# Substitutions in an antibody Fv against a DUF7674 domain-containing protein

The target is a DUF7674 domain-containing protein from Pseudomonadota.

Target sequence: MSTNHQDDLLAELVKIFPEFRAVWEEENEDEEFRSSSLHSVYMSFLPFVAVAHPTQKQWQLLADHLSEAVASGADRENAADTCFLEHLHQVRLNKILRPLLSKAALAYVRV

Starting Fv: VH: EVQLVQSGAEVKKPGSSVKVSCKASGYTFTDYNMHWVRQAPGQGLEWIGYISPKTGKTKYAQKFQGRVTLTSDKSTSTAYMELSSLRSEDTAVYYCARQGGPFQDFDVWGQGTTVTVSS VL: DIQMTQSPSSLSASVGDRVTITCRASEHIFFYLSWYQQKPGKVPKLLIYNLKILQEGVPSRFSGSGSGTDFTLTISSLQPEDVATYYCQHARKYRSTFGQGTRLEIK

Structure prediction before any mutation:
Amino acid sequence: MSTNHQDDLLAELVKIFPEFRAVWEEENEDEEFRSSSLHSVYMSFLPFVAVAHPTQKQWQLLADHLSEAVASGADRENAADTCFLEHLHQVRLNKILRPLLSKAALAYVRV
Amino acid sequence: EVQLVQSGAEVKKPGSSVKVSCKASGYTFTDYNMHWVRQAPGQGLEWIGYISPKTGKTKYAQKFQGRVTLTSDKSTSTAYMELSSLRSEDTAVYYCARQGGPFQDFDVWGQGTTVTVSS
Amino acid sequence: DIQMTQSPSSLSASVGDRVTITCRASEHIFFYLSWYQQKPGKVPKLLIYNLKILQEGVPSRFSGSGSGTDFTLTISSLQPEDVATYYCQHARKYRSTFGQGTRLEIK
Repeated sequence: MSTNHQDDLLAELVKIFPEFRAVWEEENEDEEFRSSSLHSVYMSFLPFVAVAHPTQKQWQLLADHLSEAVASGADRENAADTCFLEHLHQVRLNKILRPLLSKAALAYVRV
Repeated sequence: EVQLVQSGAEVKKPGSSVKVSCKASGYTFTDYNMHWVRQAPGQGLEWIGYISPKTGKTKYAQKFQGRVTLTSDKSTSTAYMELSSLRSEDTAVYYCARQGGPFQDFDVWGQGTTVTVSS
Repeated sequence: DIQMTQSPSSLSASVGDRVTITCRASEHIFFYLSWYQQKPGKVPKLLIYNLKILQEGVPSRFSGSGSGTDFTLTISSLQPEDVATYYCQHARKYRSTFGQGTRLEIK
């Protein structure tokens, strides 16, 4: 099973936030500059979710997704940490997500 | 402390080329894209293009396509902008600017390099 | 390329005034909008990114709003040190466009 499969990660996030697909398509319209990394999905996702108005259900589903990514280890964990969790304080999402995250995922969130 | 330090002022004749350097310090050079922006006297900011130091990929504003070349040197943490076929309207201050994190913003700017094109 | 048009080109206001500067994109740019301040003789300084998030160290009197194609920078109570030219910017990972700027002066 591939640990670097960008399409799987994208599908997981779009299932929680359907509007993200349009944002992803717009940001990655230029095939020459399109990255295949898991990091690039989270790098596009964080600015989107910071201006979205998630429901409480969407917040919980996102937290579950992030906690599972950390639990999976390897490339999934690294991408979730370096391109999402460690940046949450910059967009003030750390207060909302901290109580919903697993202990392992919480360790990556700056206060 | 994150810093971008640019090379000194240049005076050039029309038709020549200029190469401006931008040395980065205080961060991992290959983790951030570098952009170039210019400002003609009394005018606004004008985006020139970008380079990824990690991959070497570039993209240029349509106005500069064919005249600008952006490069970087990982070993010296230095980005370069070369502009050819200079004209008087290329007289400007040229800035390098780092693209911060996932937010697409220019969070750190170099001090600027004045390029004057005159006969 | 996307065009970014600012209004007004210049304005004068008194200390304590609420100041509004607008920026219009030639097409829908989602939330990819930043604001910069450039004081006379200085390099540009990031104020607001991702539409409405204040950069570290920027006073809370600055705020950003808008959506789609129409965006606003607001200074809730103008201070003498806010004399500057303000630029909006549409920025993506691989490209950018600046507005033409708005010069703000104190009456």

All structures and binding outcomes described here come from computational prediction, not from measurement.

## L:Y94T

L:Y94T, in CDR-L3, is predicted to destabilize the complex severely relative to the starting Fv, which remains the incumbent. (H: and L: mark the heavy and light chains, target residues carry no prefix, and each chain is numbered sequentially.) L:Y94 rests against F33, an aromatic residue in a target loop, whereas the threonine variant cannot be placed reliably on the target. A short, branched side chain probably lacks the reach and surface to cover the F33 ring.

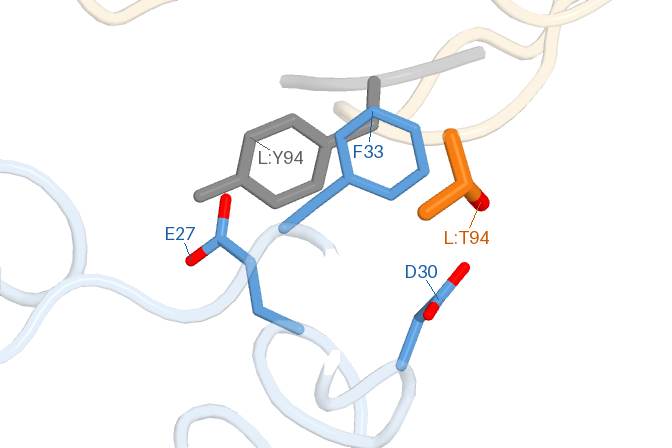
L:Y94T near E27, D30 and F33, with the old side chain in gray, the new one in orange and target residues in blue. Dashes in these pictures mark polar contacts in a single prediction; the discussion ignores those that don't recur across predictions.

## H:Y50E + L:K93N

Combining H:Y50E in CDR-H2 with L:K93N in CDR-L3 is predicted to be very harmful, and neither is kept. In the incumbent, H:Y50 lies against F33 and L:K93 against E27, but the candidate has no well-defined binding mode. One substitution puts a carboxylate beside a nonpolar ring in an acidic loop, and the other removes a positive charge next to a glutamate. Either could be responsible.

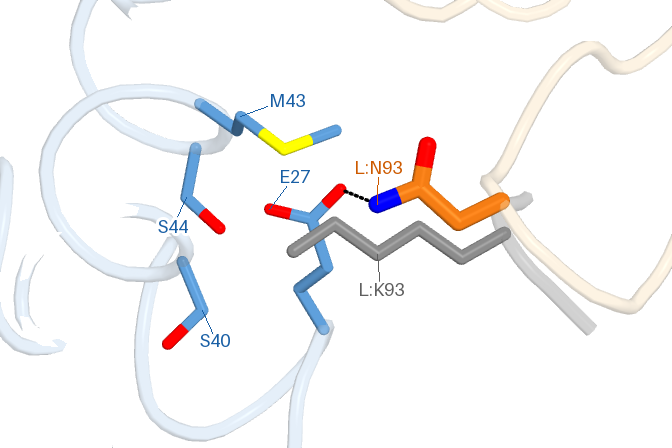
L:K93N with target residues E27, S40, M43 and S44.

## L:F31W

With L:F31W in CDR-L1, the Fv is predicted to bind far more weakly, so the incumbent stands. L:F31 sits in a hydrophobic patch formed by V23, P47, F48 and V51 on the target's helices. Tryptophan is also aromatic, yet the model loses confidence in how the partners meet. This suggests that the patch selects for shape as well as hydrophobicity, and that the larger indole fits it poorly.

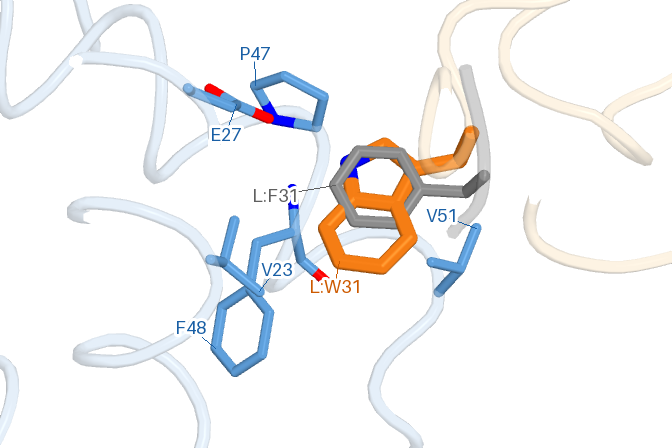
L:F31W among target residues V23, E27, P47, F48 and V51.

## H:F103D

The CDR-H3 substitution H:F103D is predicted to destabilize the complex greatly and is discarded. H:F103 covers L46, P47, Q90 and V91, a largely nonpolar helical surface. No dependable arrangement emerges with aspartate. The likely cost is twofold: the ring's hydrophobic contact disappears, and a carboxylate would have to shed water with no positive partner among those residues.

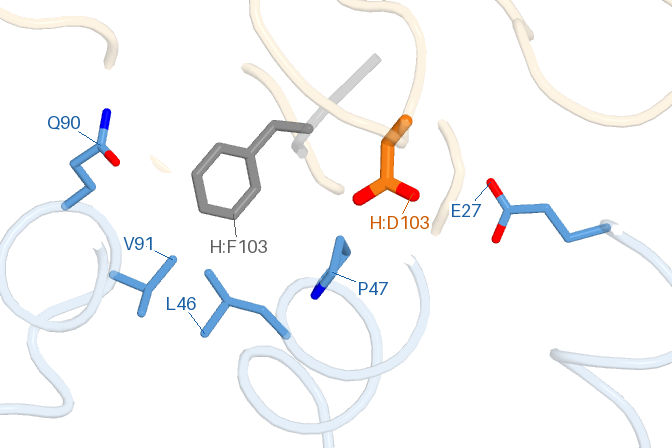
H:F103D laid onto the incumbent's pose, with target residues E27, L46, P47, Q90 and V91.

## L:F31W + L:I53K

Pairing L:F31W with L:I53K in CDR-L2 is predicted to be strongly harmful, and the incumbent is unchanged. L:F31 normally occupies the patch around P47 and F48 while L:I53 touches V91, but this candidate's position on the target is uncertain. Lysine is an unnatural partner for a nonpolar valine. However, L:F31W causes a large loss by itself, so the result says little about L:I53K.

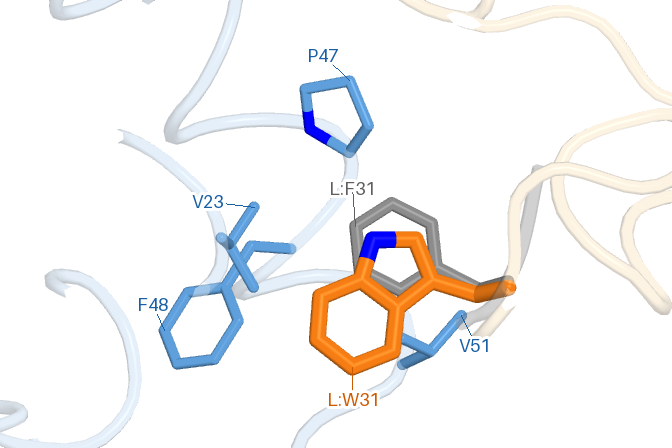
L:F31W superimposed on the incumbent's pose, beside target residues V23, P47, F48 and V51.

## H:K57Y

H:K57Y, in CDR-H2, is predicted to be harmless but brings no clear gain, so it is not carried forward. H:K57 forms a hydrogen bond to the backbone of E32 and leans on F33. Tyrosine also hydrogen-bonds to E32 and lies against both E32 and F33, while elsewhere H:F103 loses contact with Q90. Both side chains offer a nonpolar body with a polar tip, which may be why they serve this loop about equally well.

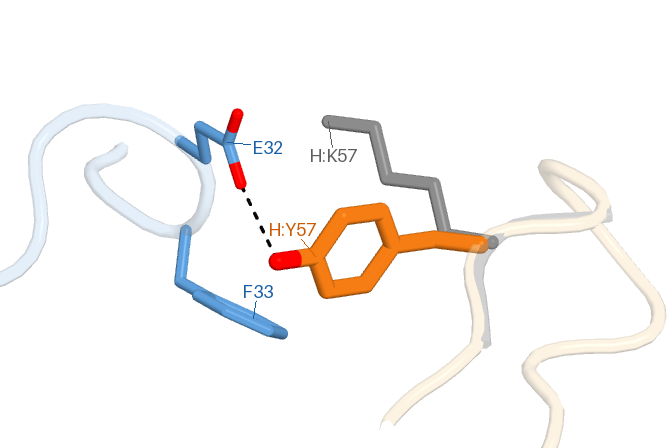
H:K57Y with target residues E32 and F33, the incumbent being laid onto the candidate's pose.

## L:Y32P + L:R92Y

The candidate carrying L:Y32P in CDR-L1 and L:R92Y in CDR-L3 is predicted to bind much more weakly and is set aside. In the incumbent, L:Y32 hydrogen-bonds to E27, and L:R92 lies along E26 and forms a salt bridge with it. The new contacts cannot be assigned with confidence. Proline has no donor for E27 and may distort the loop, while tyrosine cannot balance the charge of E26. Poorer pairing with these glutamates is a plausible cause, though the share of each substitution is unknown.

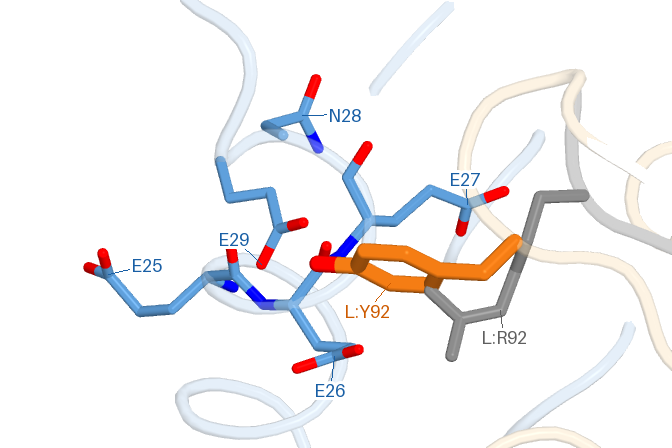
L:R92Y laid onto the incumbent's pose, with target residues E25, E26, E27, N28 and E29.

## H:T58W

H:T58W, in CDR-H2, is predicted to be harmful, though less so than the preceding candidate, and threonine is retained. H:T58 only grazes F33, and the tryptophan variant yields no trustworthy model of the complex. So marginal a contact does not explain the loss. The bulky ring might disturb the neighbors H:K57 and H:K59, which both touch F33, with H:K59 also forming a salt bridge to D30.

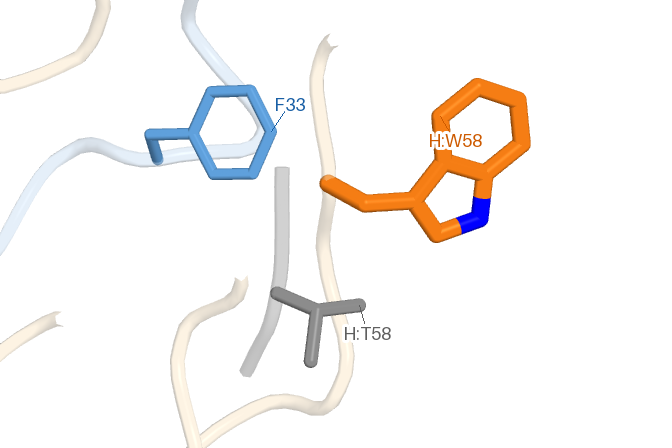
H:T58W and target residue F33.

## H:P102I

H:P102I, in CDR-H3, is predicted to stabilize the complex, and this candidate becomes the incumbent. Proline contacts M43 and P47, and isoleucine keeps those contacts while extending to H87. The branched aliphatic side chain appears to fill more of the space between these helical residues, although releasing proline's backbone constraint could also contribute. The salt bridge between L:R95 and E29 is lost, but the net prediction still improves.

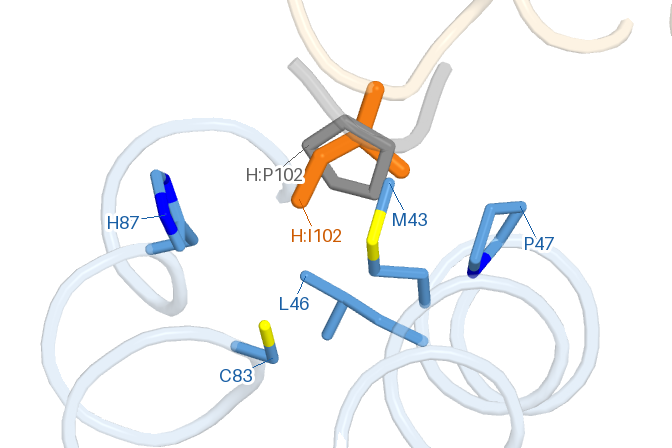
H:P102I with target residues M43, L46, P47, C83 and H87.

## L:Y94G + L:R95V

The adjacent CDR-L3 substitutions L:Y94G + L:R95V are predicted to destabilize the complex sharply, and both are dropped. In the incumbent, L:Y94 rests on F33 and hydrogen-bonds to its backbone, whereas L:R95 merely brushes E26. The candidate has no clear docking geometry. Glycine removes both tyrosine interactions and may loosen the loop. That reading agrees with the result for L:Y94T, but an additional cost from L:R95V cannot be excluded.

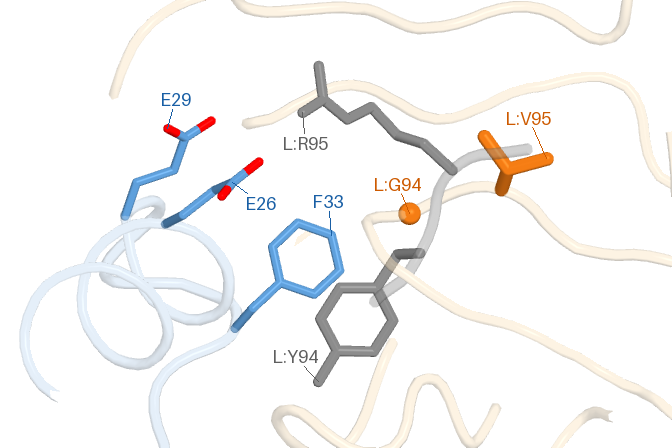
L:Y94G + L:R95V with target residues E26, E29 and F33.

## H:K54E

H:K54E, a charge reversal in CDR-H2, is predicted to be helpful and joins H:P102I in the incumbent. Neither lysine nor glutamate makes a persistent contact with the target here, so the contacts do not account for the gain. Simple charge attraction is also an unlikely explanation, since the target loop facing CDR-H2 is acidic. An indirect effect on the antibody's own loop is possible but unproven.

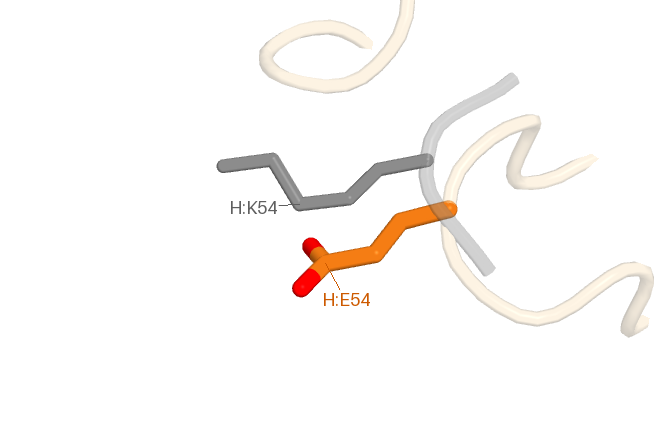
H:K54E, with no target residue near enough to be drawn.

## L:F31V

L:F31V, in CDR-L1, is predicted to be very harmful and is not adopted. The incumbent's phenylalanine still spans V23, P47, F48 and V51, while the valine variant finds no convincing placement. Valine is hydrophobic but probably too short to bridge the patch. Taken with L:F31W, the result suggests that both larger and smaller side chains fit worse than a phenyl ring.

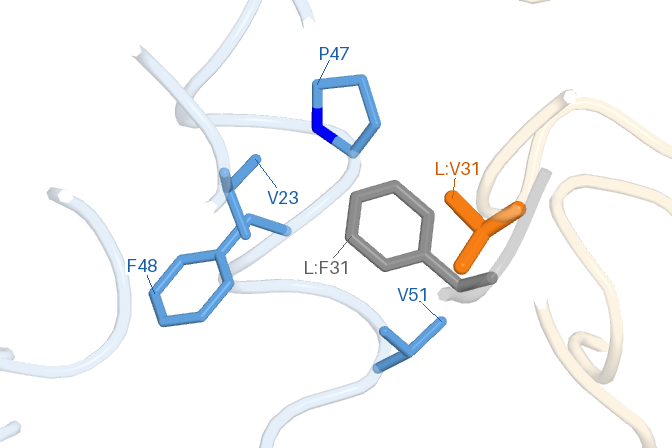
L:F31V with target residues V23, P47, F48 and V51.

## L:F31G

With L:F31G at the same position, the Fv is predicted to bind far more weakly, and phenylalanine stays. Glycine leaves no side chain to meet V23, P47, F48 or V51, and the modelled complex becomes unreliable. Extra backbone flexibility may add to the damage, but the simplest inference covering tryptophan, valine and glycine is that this site depends on the size and shape of phenylalanine.

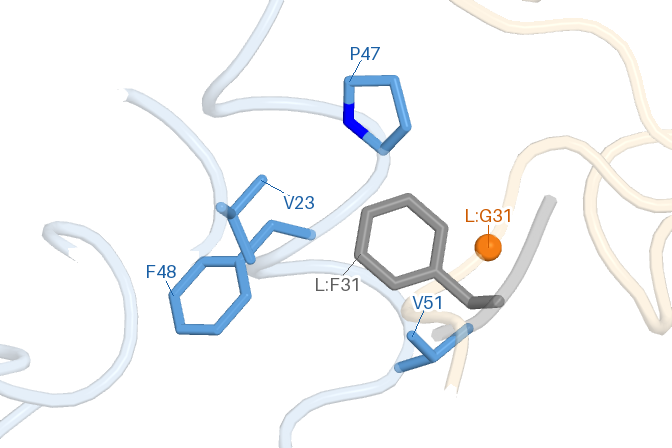
L:F31G with target residues V23, P47, F48 and V51.

## L:F30I + L:L51R

Together, L:F30I in CDR-L1 and L:L51R in CDR-L2 are predicted to destabilize the complex severely, leaving the incumbent in place. L:F30 lies across A22, V23 and E26, and L:L51 touches V51, so both border the patch occupied by L:F31. The candidate's interface is too uncertain to describe. Isoleucine may cover the helix less fully than a flat ring, and arginine brings charge to a nonpolar contact, but the two effects cannot be separated.

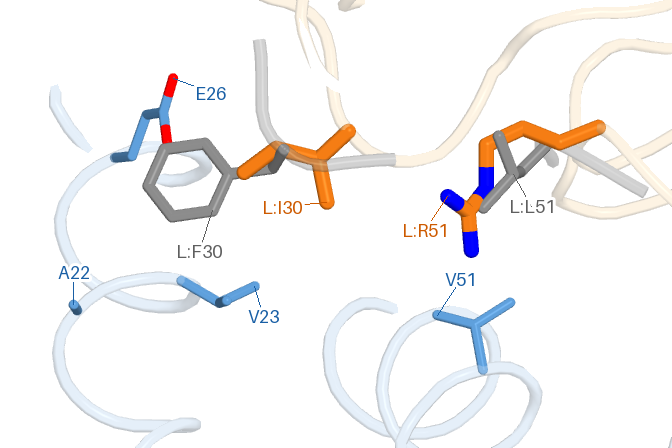
L:F30I + L:L51R with target residues A22, V23, E26 and V51.

## L:Y32R

The candidate with L:Y32R in CDR-L1 is predicted to bind more tightly and takes over as the incumbent. Tyrosine touches E27 and hydrogen-bonds to it. Arginine forms a salt bridge with E27, donates a hydrogen bond to the backbone of M43 and lies against P47. Its long aliphatic stem and charged tip seem well suited to a spot where acidic and hydrophobic surfaces meet.

Other contacts shift as well and may contribute. H:F103 gains contact with Q90, L:Y49 gains a hydrogen bond to Q90, and L:R92 adds a salt bridge to E29 while giving up its backbone hydrogen bond and close packing with E26.

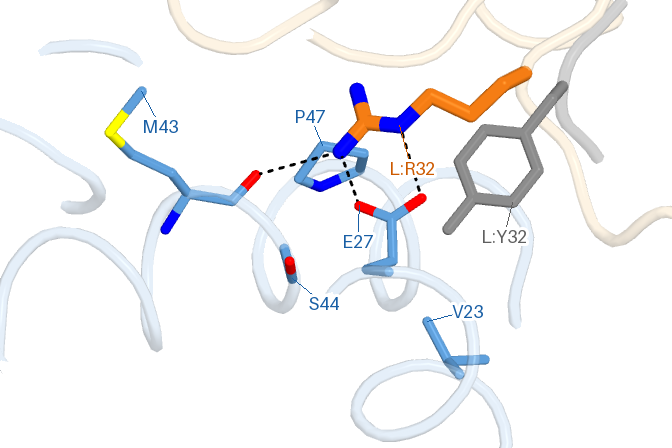
L:Y32R with target residues V23, E27, M43, S44 and P47.

## L:Y49N + L:K93W

The framework substitution L:Y49N, combined with L:K93W in CDR-L3, is predicted to be strongly harmful, and neither is retained. L:Y49 hydrogen-bonds to Q90, whereas the shorter asparagine makes no lasting target contact. L:K93 has no stable contact in this incumbent, and tryptophan there reaches M43.

Elsewhere, L:R32 settles against E27 and L:R92 recovers its hydrogen bond to the E26 backbone, but H:I102 loses a contact with C83 and L:L51 separates from V51. The losses on the helical surface may outweigh the additions, although neither substitution can be singled out. New contacts alone evidently do not guarantee a better prediction.

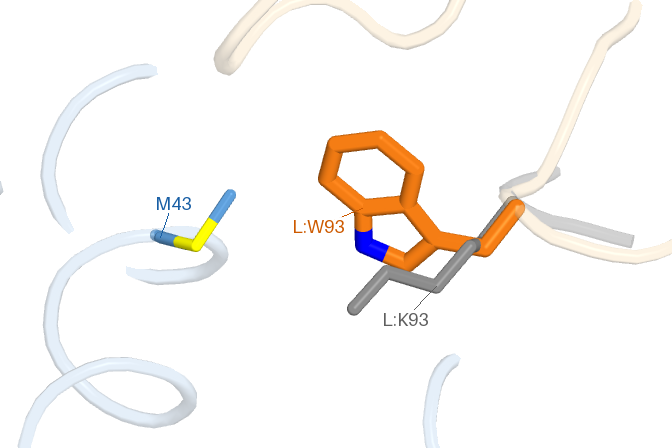
L:K93W beside target residue M43.

## L:I53L

L:I53L, in CDR-L2, is predicted to be harmless, with no clear advantage, so the incumbent keeps isoleucine. L:I53 sits against V91, which leucine only skims. The two side chains share their size and hydrophobicity and differ in branching. The neutral outcome suggests that the exact fit of this contact matters little, in contrast to the fit at L:F31.

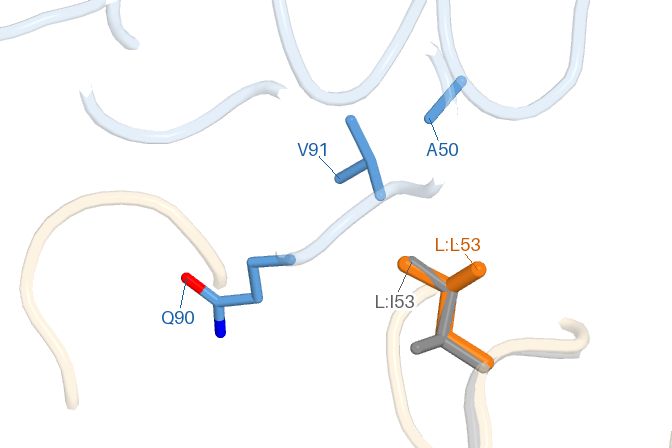
L:I53L with target residues A50, Q90 and V91.

## H:G101P + L:L33F

H:G101P in CDR-H3, together with L:L33F in CDR-L1, is predicted to stabilize the complex, and both enter the incumbent. H:G101 scarcely reaches M43, whereas proline rests against it. Neither L:L33 nor its replacement contacts the target consistently, and L:R92 regains a hydrogen bond to the E26 backbone. Proline may add nonpolar contact while stiffening CDR-H3, and phenylalanine may adjust CDR-L1 from within. Because neither is tested alone, the gain belongs to the pair.

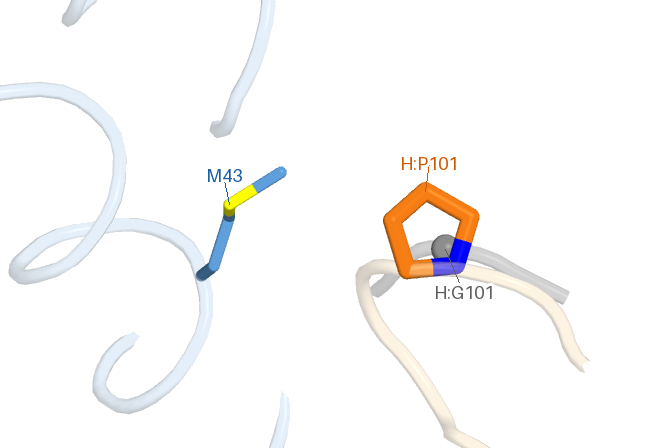
H:G101P beside target residue M43.

## H:K54E + H:G101P + H:P102I + L:Y32R + L:L33F

The best design overall carries these five substitutions. It is predicted to bind far more tightly than the starting Fv, and its interface is modelled with confidence.

Final Fv: VH: EVQLVQSGAEVKKPGSSVKVSCKASGYTFTDYNMHWVRQAPGQGLEWIGYISPETGKTKYAQKFQGRVTLTSDKSTSTAYMELSSLRSEDTAVYYCARQGPIFQDFDVWGQGTTVTVSS VL: DIQMTQSPSSLSASVGDRVTITCRASEHIFFRFSWYQQKPGKVPKLLIYNLKILQEGVPSRFSGSGSGTDFTLTISSLQPEDVATYYCQHARKYRSTFGQGTRLEIK

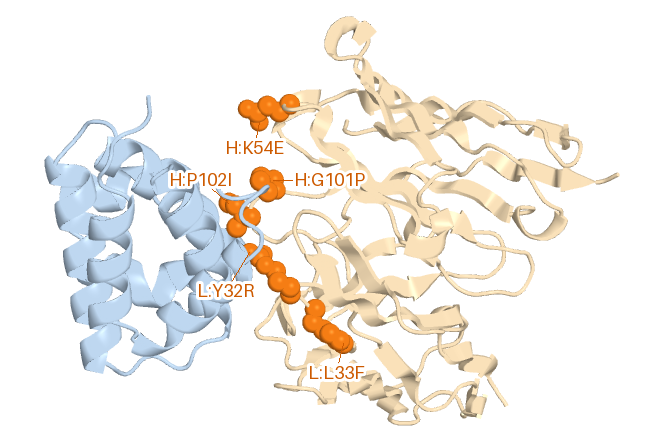
The whole final complex, with the target in pale blue, the Fv in pale orange and the side chains that differ from the start as orange spheres.

## What the predictions favor against this target

On the helical surface around P47, the predictions favor closely fitted hydrophobic side chains. These are phenylalanine at L:31 against V23, P47, F48 and V51, phenylalanine at H:103 against L46, P47, Q90 and V91, and isoleucine at H:102 against M43, P47, C83 and H87. Proline at H:101 adds contact with M43, though its benefit is seen only alongside L:F33. L:F30, L:Y49 and L:L51 line this region and appear worth preserving, on the evidence of paired substitutions alone.

Along the acidic stretch from E26 to D30, the favored design presents long, positively charged side chains. Arginine at L:32, paired with E27, has the most direct support, while L:R92 engages E26 and E29, and H:K59 engages D30. The preference is local, since glutamate is favored over lysine at H:54, away from the contacts. The target's F33 appears to prefer aromatic partners, most clearly tyrosine at L:94 and possibly tyrosine at H:50.

There is some latitude at H:57, which accepts lysine or tyrosine, and at L:53, which accepts isoleucine or leucine. The predictions argue against enlarging or shrinking L:F31, placing an acidic residue at H:103, shortening L:Y94, adding a bulky ring at H:58, or removing the hydrogen-bond donor at L:32 together with the charge at L:92.